Tuning a minibinder against a bacterial response regulator

A phenylalanine juts from one helix of the target, a response regulator transcription factor from Alphaproteobacteria. Alanines and leucines surround it, with charged residues at one end of the patch and a loop running alongside.

The target sequence, possibly one domain of the protein, is: MPGHHQRVLIVDDDKAVREALEFALRLQGFCVRVYSGGQELLAGGDLDTAGCVIVDDRMPDMDGLELIDQLRRRAIPVPAILMTSHVTDRLQAQAAVAGVQVVLEKPFLENALAASIQTILGAPDCLPGT

The starting 68-residue minibinder is: SPSAFDPAIDYLKKNGFLEEFVRLEGNTFIAKFKNGKTYRGKMRKADDDDDDDDDNAYLEPEEEIKEN

A model of the two together, with the target as the first chain:
Amino acid sequence: MPGHHQRVLIVDDDKAVREALEFALRLQGFCVRVYSGGQELLAGGDLDTAGCVIVDDRMPDMDGLELIDQLRRRAIPVPAILMTSHVTDRLQAQAAVAGVQVVLEKPFLENALAASIQTILGAPDCLPGT
Amino acid sequence: SPSAFDPAIDYLKKNGFLEEFVRLEGNTFIAKFKNGKTYRGKMRKADDDDDDDDDNAYLEPEEEIKEN
């Protein structure tokens, strides 16, 4: 059966962020995979089962919008959430053109990231490992 | 010595996930989340074939603690 698109893929070059989000989101019941950059995701990620990609705006080799552009060029329509430390009108416009589902400014309000993921995926249901 | 997880814990506190994080003996932790749930777990390292960097360290949750 194609289409178990429930995995949350997180791309951030900061190890602390990857560990934090993996820990917190797994406890909320999401299936989470983490990647240190866009090249790692593109080379070996679980893109055919991905339900959502969460991407940091600024990364050393490939910025978040560039990664999302690469996904779209590969005909991968996975919904994307862009995390940034500073939202501008220009960034919002660029994200909209790139097909980003939502832009979230850090630090997040309580549960804003999880709420955005739930809007995309529905209730968390990570099989197995509860 | 400094905890390898302080940046991750700080991130969770800053970003609306975590209310409290307590380190216990045996590399055990208790984490209270702002949604009211509390978890116990362990701070672990992957098996080392590497330098002593903390790149191989991770947080392993084990169980939810229920409060009455």

All structures and outcomes here come from computational predictions of the interface, not from measurements.

At the start, the binder's first helix lies against target A16, V17, A20 and L21, and ends with N15 beside target P107 and F108. Binder F17 follows in a loop, while the binder's strands cover the protruding target F23 and nearby L27. Each mutant is built on the running best and compared with it. Swaps are always in the binder, and target residues are labelled as such.

1. The first swap is P61A, and the predicted hold on the target is tighter. In strand 4, proline touches target F23 and L27, whereas alanine keeps only L27. Lost contact does not explain a gain, though alanine may suit a strand better. This mutant becomes the running best.

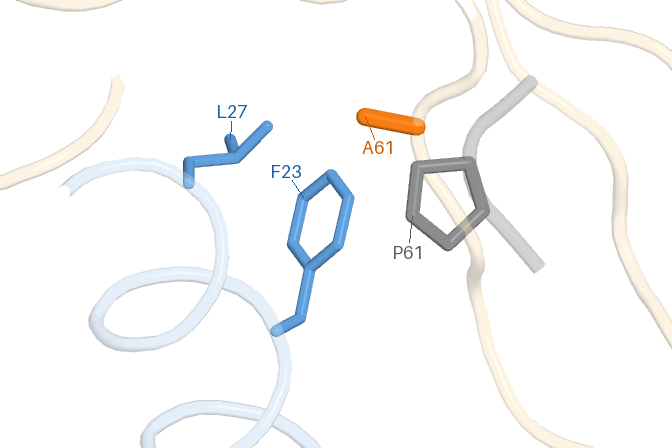
P61A beside target F23 and L27, with the old side chain gray, the new one orange and target residues blue. Dashes in these pictures mark polar contacts in a single prediction; only those that persist from model to model count as bonds in the text.

2. Under P7A/N15S/A31S/F33Q, predicted affinity falls sharply. No reliable bound arrangement emerges. P7 and A31 only graze the target, but N15 hydrogen-bonds to the backbone of target F108, and F33 in strand 2 covers target F23, A24 and L27. Changing those two is the likelier cause, though the swaps cannot be separated.

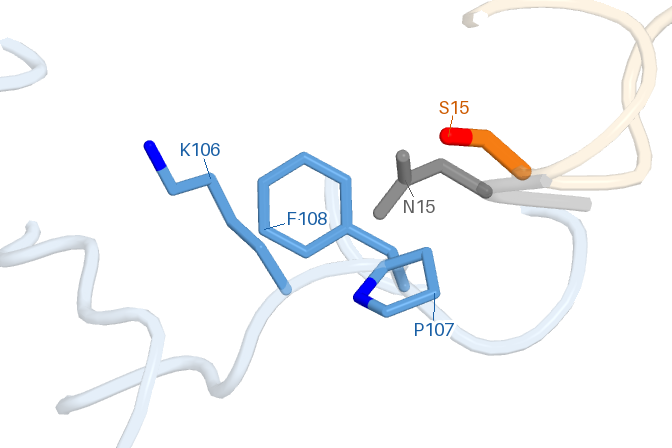
N15S beside target K106, P107 and F108.

3. Introduced into this binder, P2M/D51P improves predicted binding. Neither loop position makes lasting contact before or after, but binder D55 gains a salt bridge to target K15. Proline may stiffen the acidic loop and help position it. Both swaps are kept.

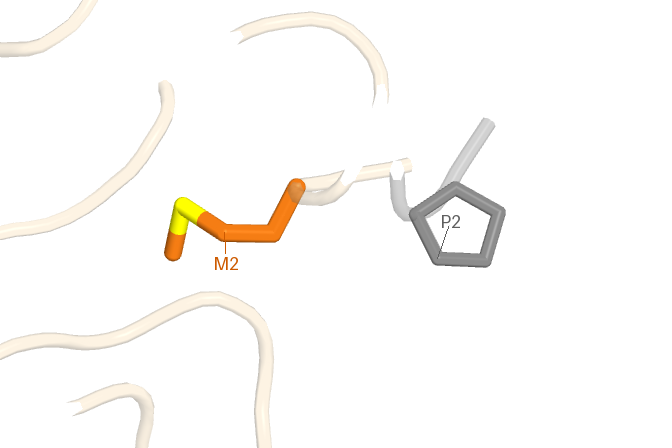
P2M, with the old binder laid onto the new pose and no target residue near enough to draw.

4. The N15M/L59M mutant is expected to bind far worse. M15 shifts from target P107 and F108 toward K106 and P107, hydrogen-bonding to F108 through its own backbone. M59 touches target F23 as leucine does. Binder F5, A8 and F33 lose contacts while F17 and F21 gain others, suggesting a less favorable seating.

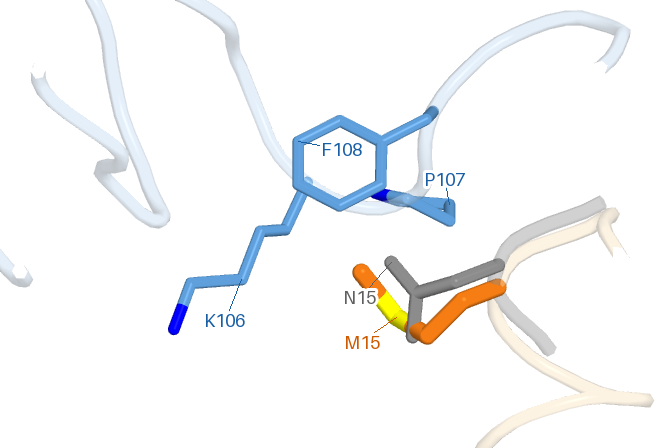
N15M beside target K106, P107 and F108.

5. A8R/F17R greatly weakens predicted affinity. The model cannot place this mutant with confidence. A8 sits against target A16, E19 and A20, and F17 against target L21, A24 and L113. Arginine probably suits the latter, wholly nonpolar pocket poorly, although either swap could contribute.

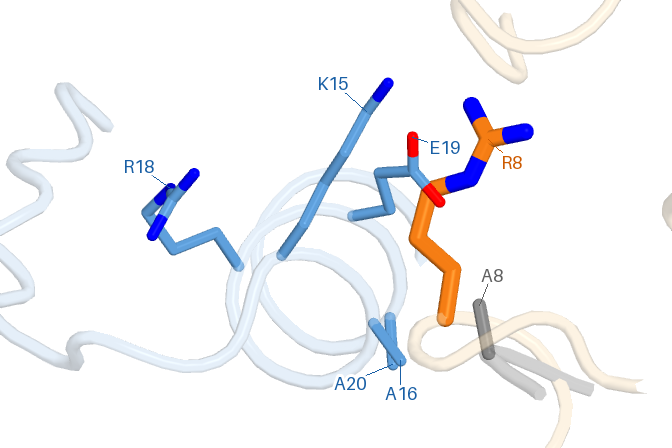
A8R, laid onto the earlier design's pose, near target K15, A16, R18, E19 and A20.

6. With A8Q/Y11F, the modelled grip tightens. F11 keeps tyrosine's contacts with target V17, A20 and L21, and shedding a hydroxyl may suit that greasy surface. Q8 keeps target A16 and E19 but leaves A20. The pair is carried forward, even though binder F5 loses target E19 and the D55 salt bridge disappears.

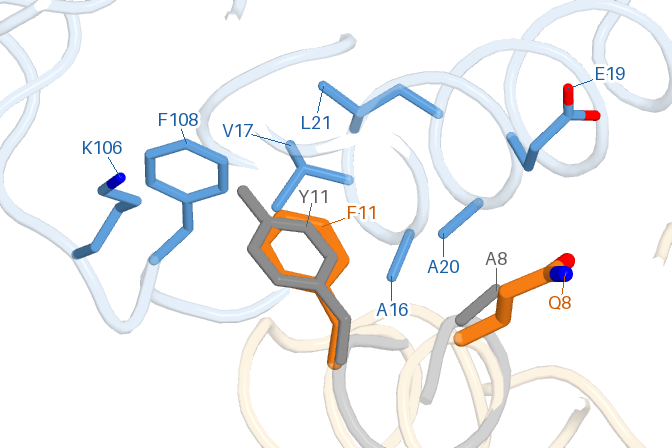
Y11F and A8Q near target A16, V17, E19, A20 and L21.

7. Under P7K/G16N/A46D/K66P, predicted affinity goes up. Where G16 merely brushes the target loop, N16 hydrogen-bonds to the backbone of target F108 and rests against E110. K7 meets target A16 more fully than proline, binder Q8 regains target A20, and binder F17 reaches target F108. Positions 46 and 66 remain without lasting contact. The new hydrogen bond is a plausible contributor, and all four swaps join the running best.

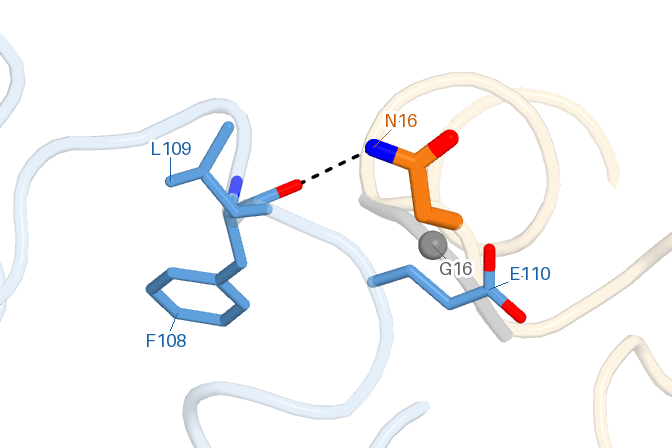
G16N beside target F108, L109 and E110.

8. D49E/A57G is a computed improvement for binding. Loop residue D49 has no stable partner, but glutamate, one carbon longer, forms a salt bridge with target K15. Position 57 only skims target E19 either way. Extra reach may explain the gain, and both swaps stay.

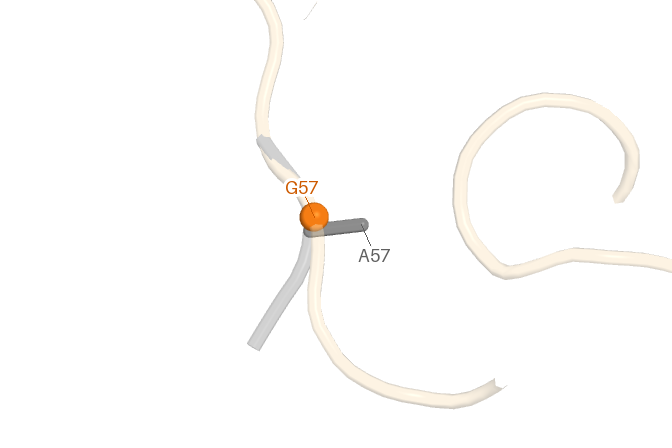
A57G, with no target residue near enough to draw.

9. The F11W mutant is predicted to bind about equally well. Tryptophan retains target V17, A20 and L21 and adds F108, while binder K14 gains target P107. The larger ring fits, but more contact brings no clear benefit, so the running best keeps F11.

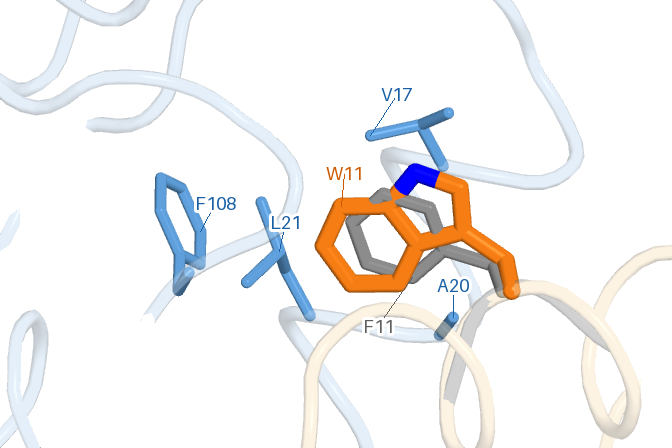
F11W among target V17, A20, L21 and F108.

10. N56D/E60T weakens predicted affinity. Loop residue 56 goes from grazing target K15 to forming a salt bridge with it, but binder E49 loses its own bridge and D55 its backbone hydrogen bond to that lysine. Position 60 stays marginal to target F23. The new acid seems to displace existing partners instead of adding to them.

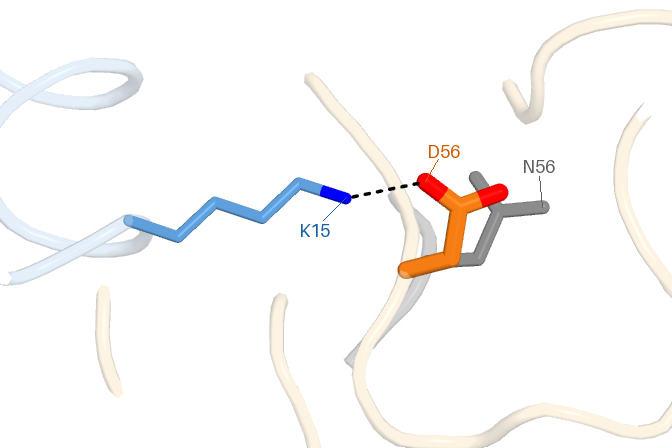
N56D beside target K15.

11. With N16Y/A61M, the predicted hold is much looser. Y16 still touches target E110 but lacks the hydrogen bond to target F108. M61 adds target F23 to L27, yet binder F17 loses target L113, F33 loses target A24, and K34 loses target E110. The bulkier side chains may push the binder off its seat.

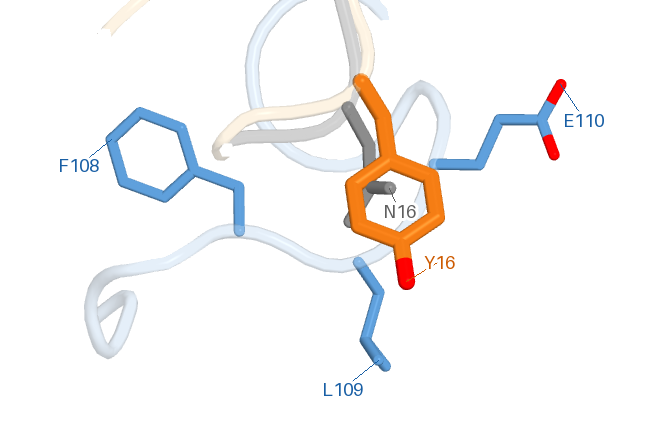
N16Y beside target F108, L109 and E110.

12. Under N16G/E49D/E60K/N68Q, expected affinity goes down. The two reversions remove the hydrogen bond from position 16 to target F108 and the salt bridge to target K15, and binder F17 slips off target F108. Positions 60 and 68 make little or no contact either way. This supports N16 and E49 without apportioning the credit.

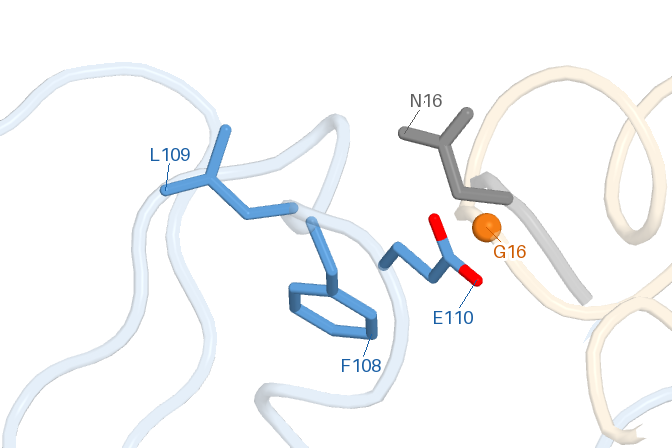
N16G beside target F108, L109 and E110.

13. Introduced together, N15G/F17Y is a large setback for predicted binding. Glycine only brushes the target loop, and neither it nor binder N16 hydrogen-bonds to target F108. Y17 keeps target A24 but trades L21, F108 and L113 for E110, perhaps because its hydroxyl resists burial. Binder F33 also loses target A24.

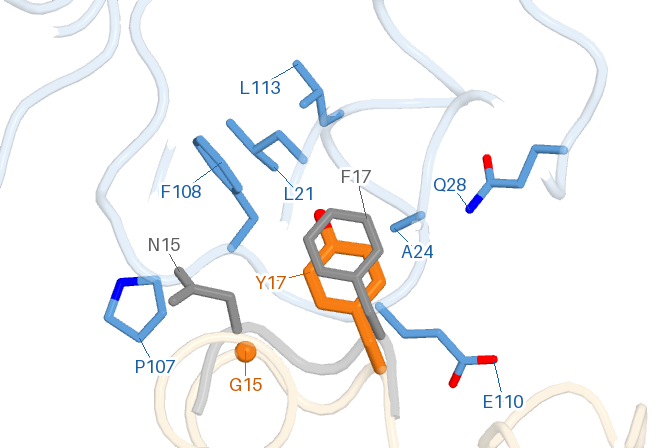
F17Y and N15G near target L21, A24, P107, F108, E110 and L113.

14. The N15D/F33I mutant is expected to bind worse. D15 preserves asparagine's contacts, hydrogen bond included, whereas I33 keeps target L27 but gives up F23 and A24. Losing the aromatic ring is the visible explanation, though the new charge might also carry a cost.

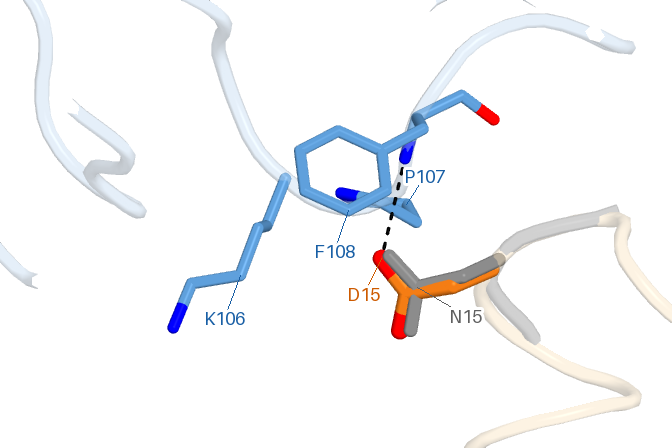
N15D beside target K106, P107 and F108.

15. N15V lowers predicted affinity. Valine touches target F108 but loses P107 and the hydrogen bond. Binder F11, F17 and K34 each shed contact too, despite small gains for K14 and F17. This lone swap shows that position 15 matters, probably because asparagine's shape and polarity both suit the target loop.

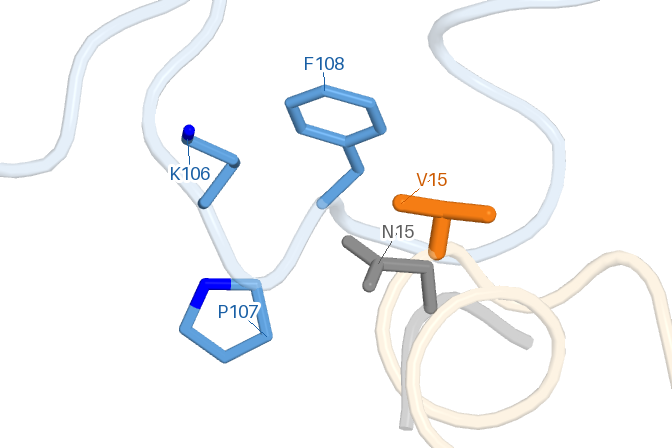
N15V beside target K106, P107 and F108.

16. With K7R/Q8F/N16R/Y39A, the modelled grip is far looser. R7 adds a salt bridge to target D14, F8 trades target A16 for F23, and R16 keeps the hydrogen bond to target F108. In strand 3, A39 touches target F23 as well as tyrosine's partner L27. However, binder F17 loses target L113, D55 loses target K15, and A61 loses target L27. The binder appears to shift, but the contacts identify no single cause.

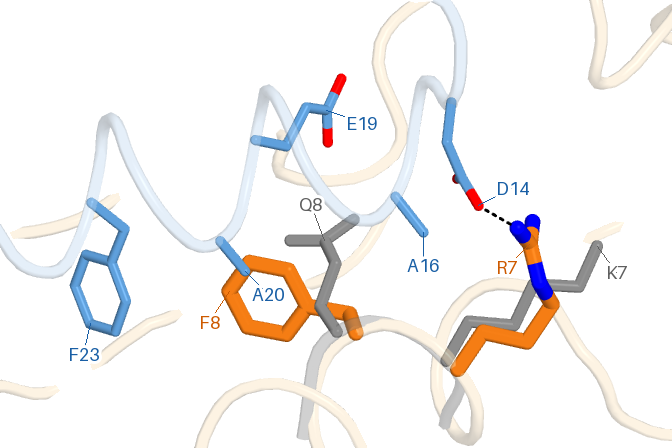
Q8F and K7R near target D14, A16, E19, A20 and F23.

17. Under L12W/N16W, predicted affinity drops steeply. No dependable complex is modelled. L12 in the first helix fits against target A20 and F23, where tryptophan may be too large, and W16 replaces a hydrogen-bonding asparagine. Either swap could be responsible.

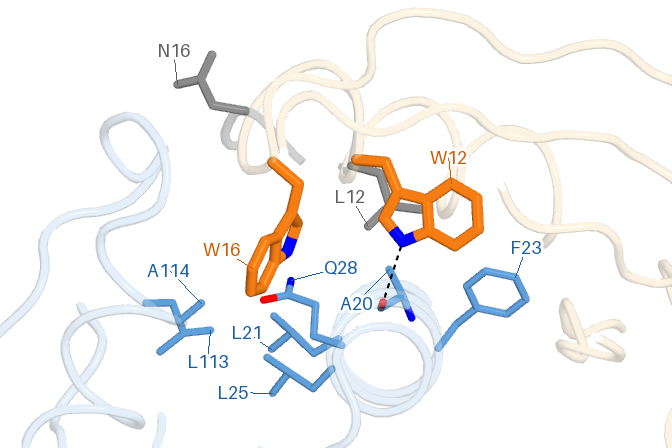
N16W and L12W near target A20, L21, F23, L25, Q28, L113 and A114.

The best design overall is mutant 8, which accumulates the swaps of mutants 1, 3, 6, 7 and 8. Its interface is confidently modelled, and it is predicted to bind far better than the start.

Its sequence is: SMSAFDKQIDFLKKNNFLEEFVRLEGNTFIAKFKNGKTYRGKMRKDDDEDPDDDDNGYLEAEEEIPEN

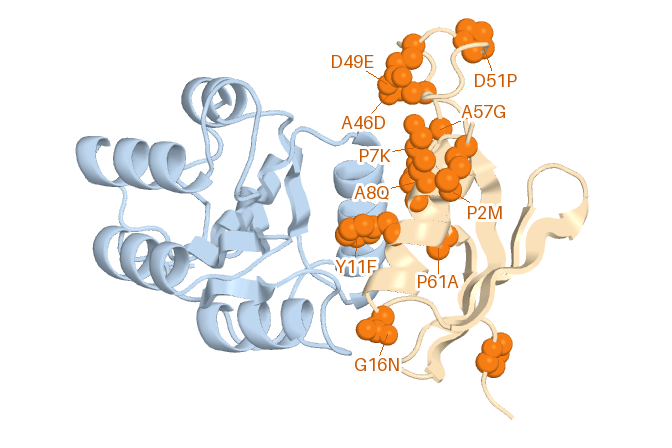
The final complex, with the target pale blue, the binder pale orange and side chains that differ from the start as orange spheres.

Against this target, the predictions favor a close-fitting nonpolar core. Binder F11 covers target V17, A20 and L21, with tryptophan doing about as well, and F17 fills the pocket of target L21, A24, F108 and L113. Binder L12, F29, F33 and L59 surround target F23, while F33, Y39 and a small A61 meet target L27. At the edges, the predictions favor asparagines at binder 15 and 16 to hydrogen-bond with the target F108 backbone, and glutamate at 49 to reach target K15.

They disfavor valine at 15 and, on evidence from combined swaps only, polar or charged groups at 17 and 33, loss of the ring at 33, bulky residues at 12, 16 and 61, and another acid competing for target K15. A new contact is best judged alongside the contacts it displaces.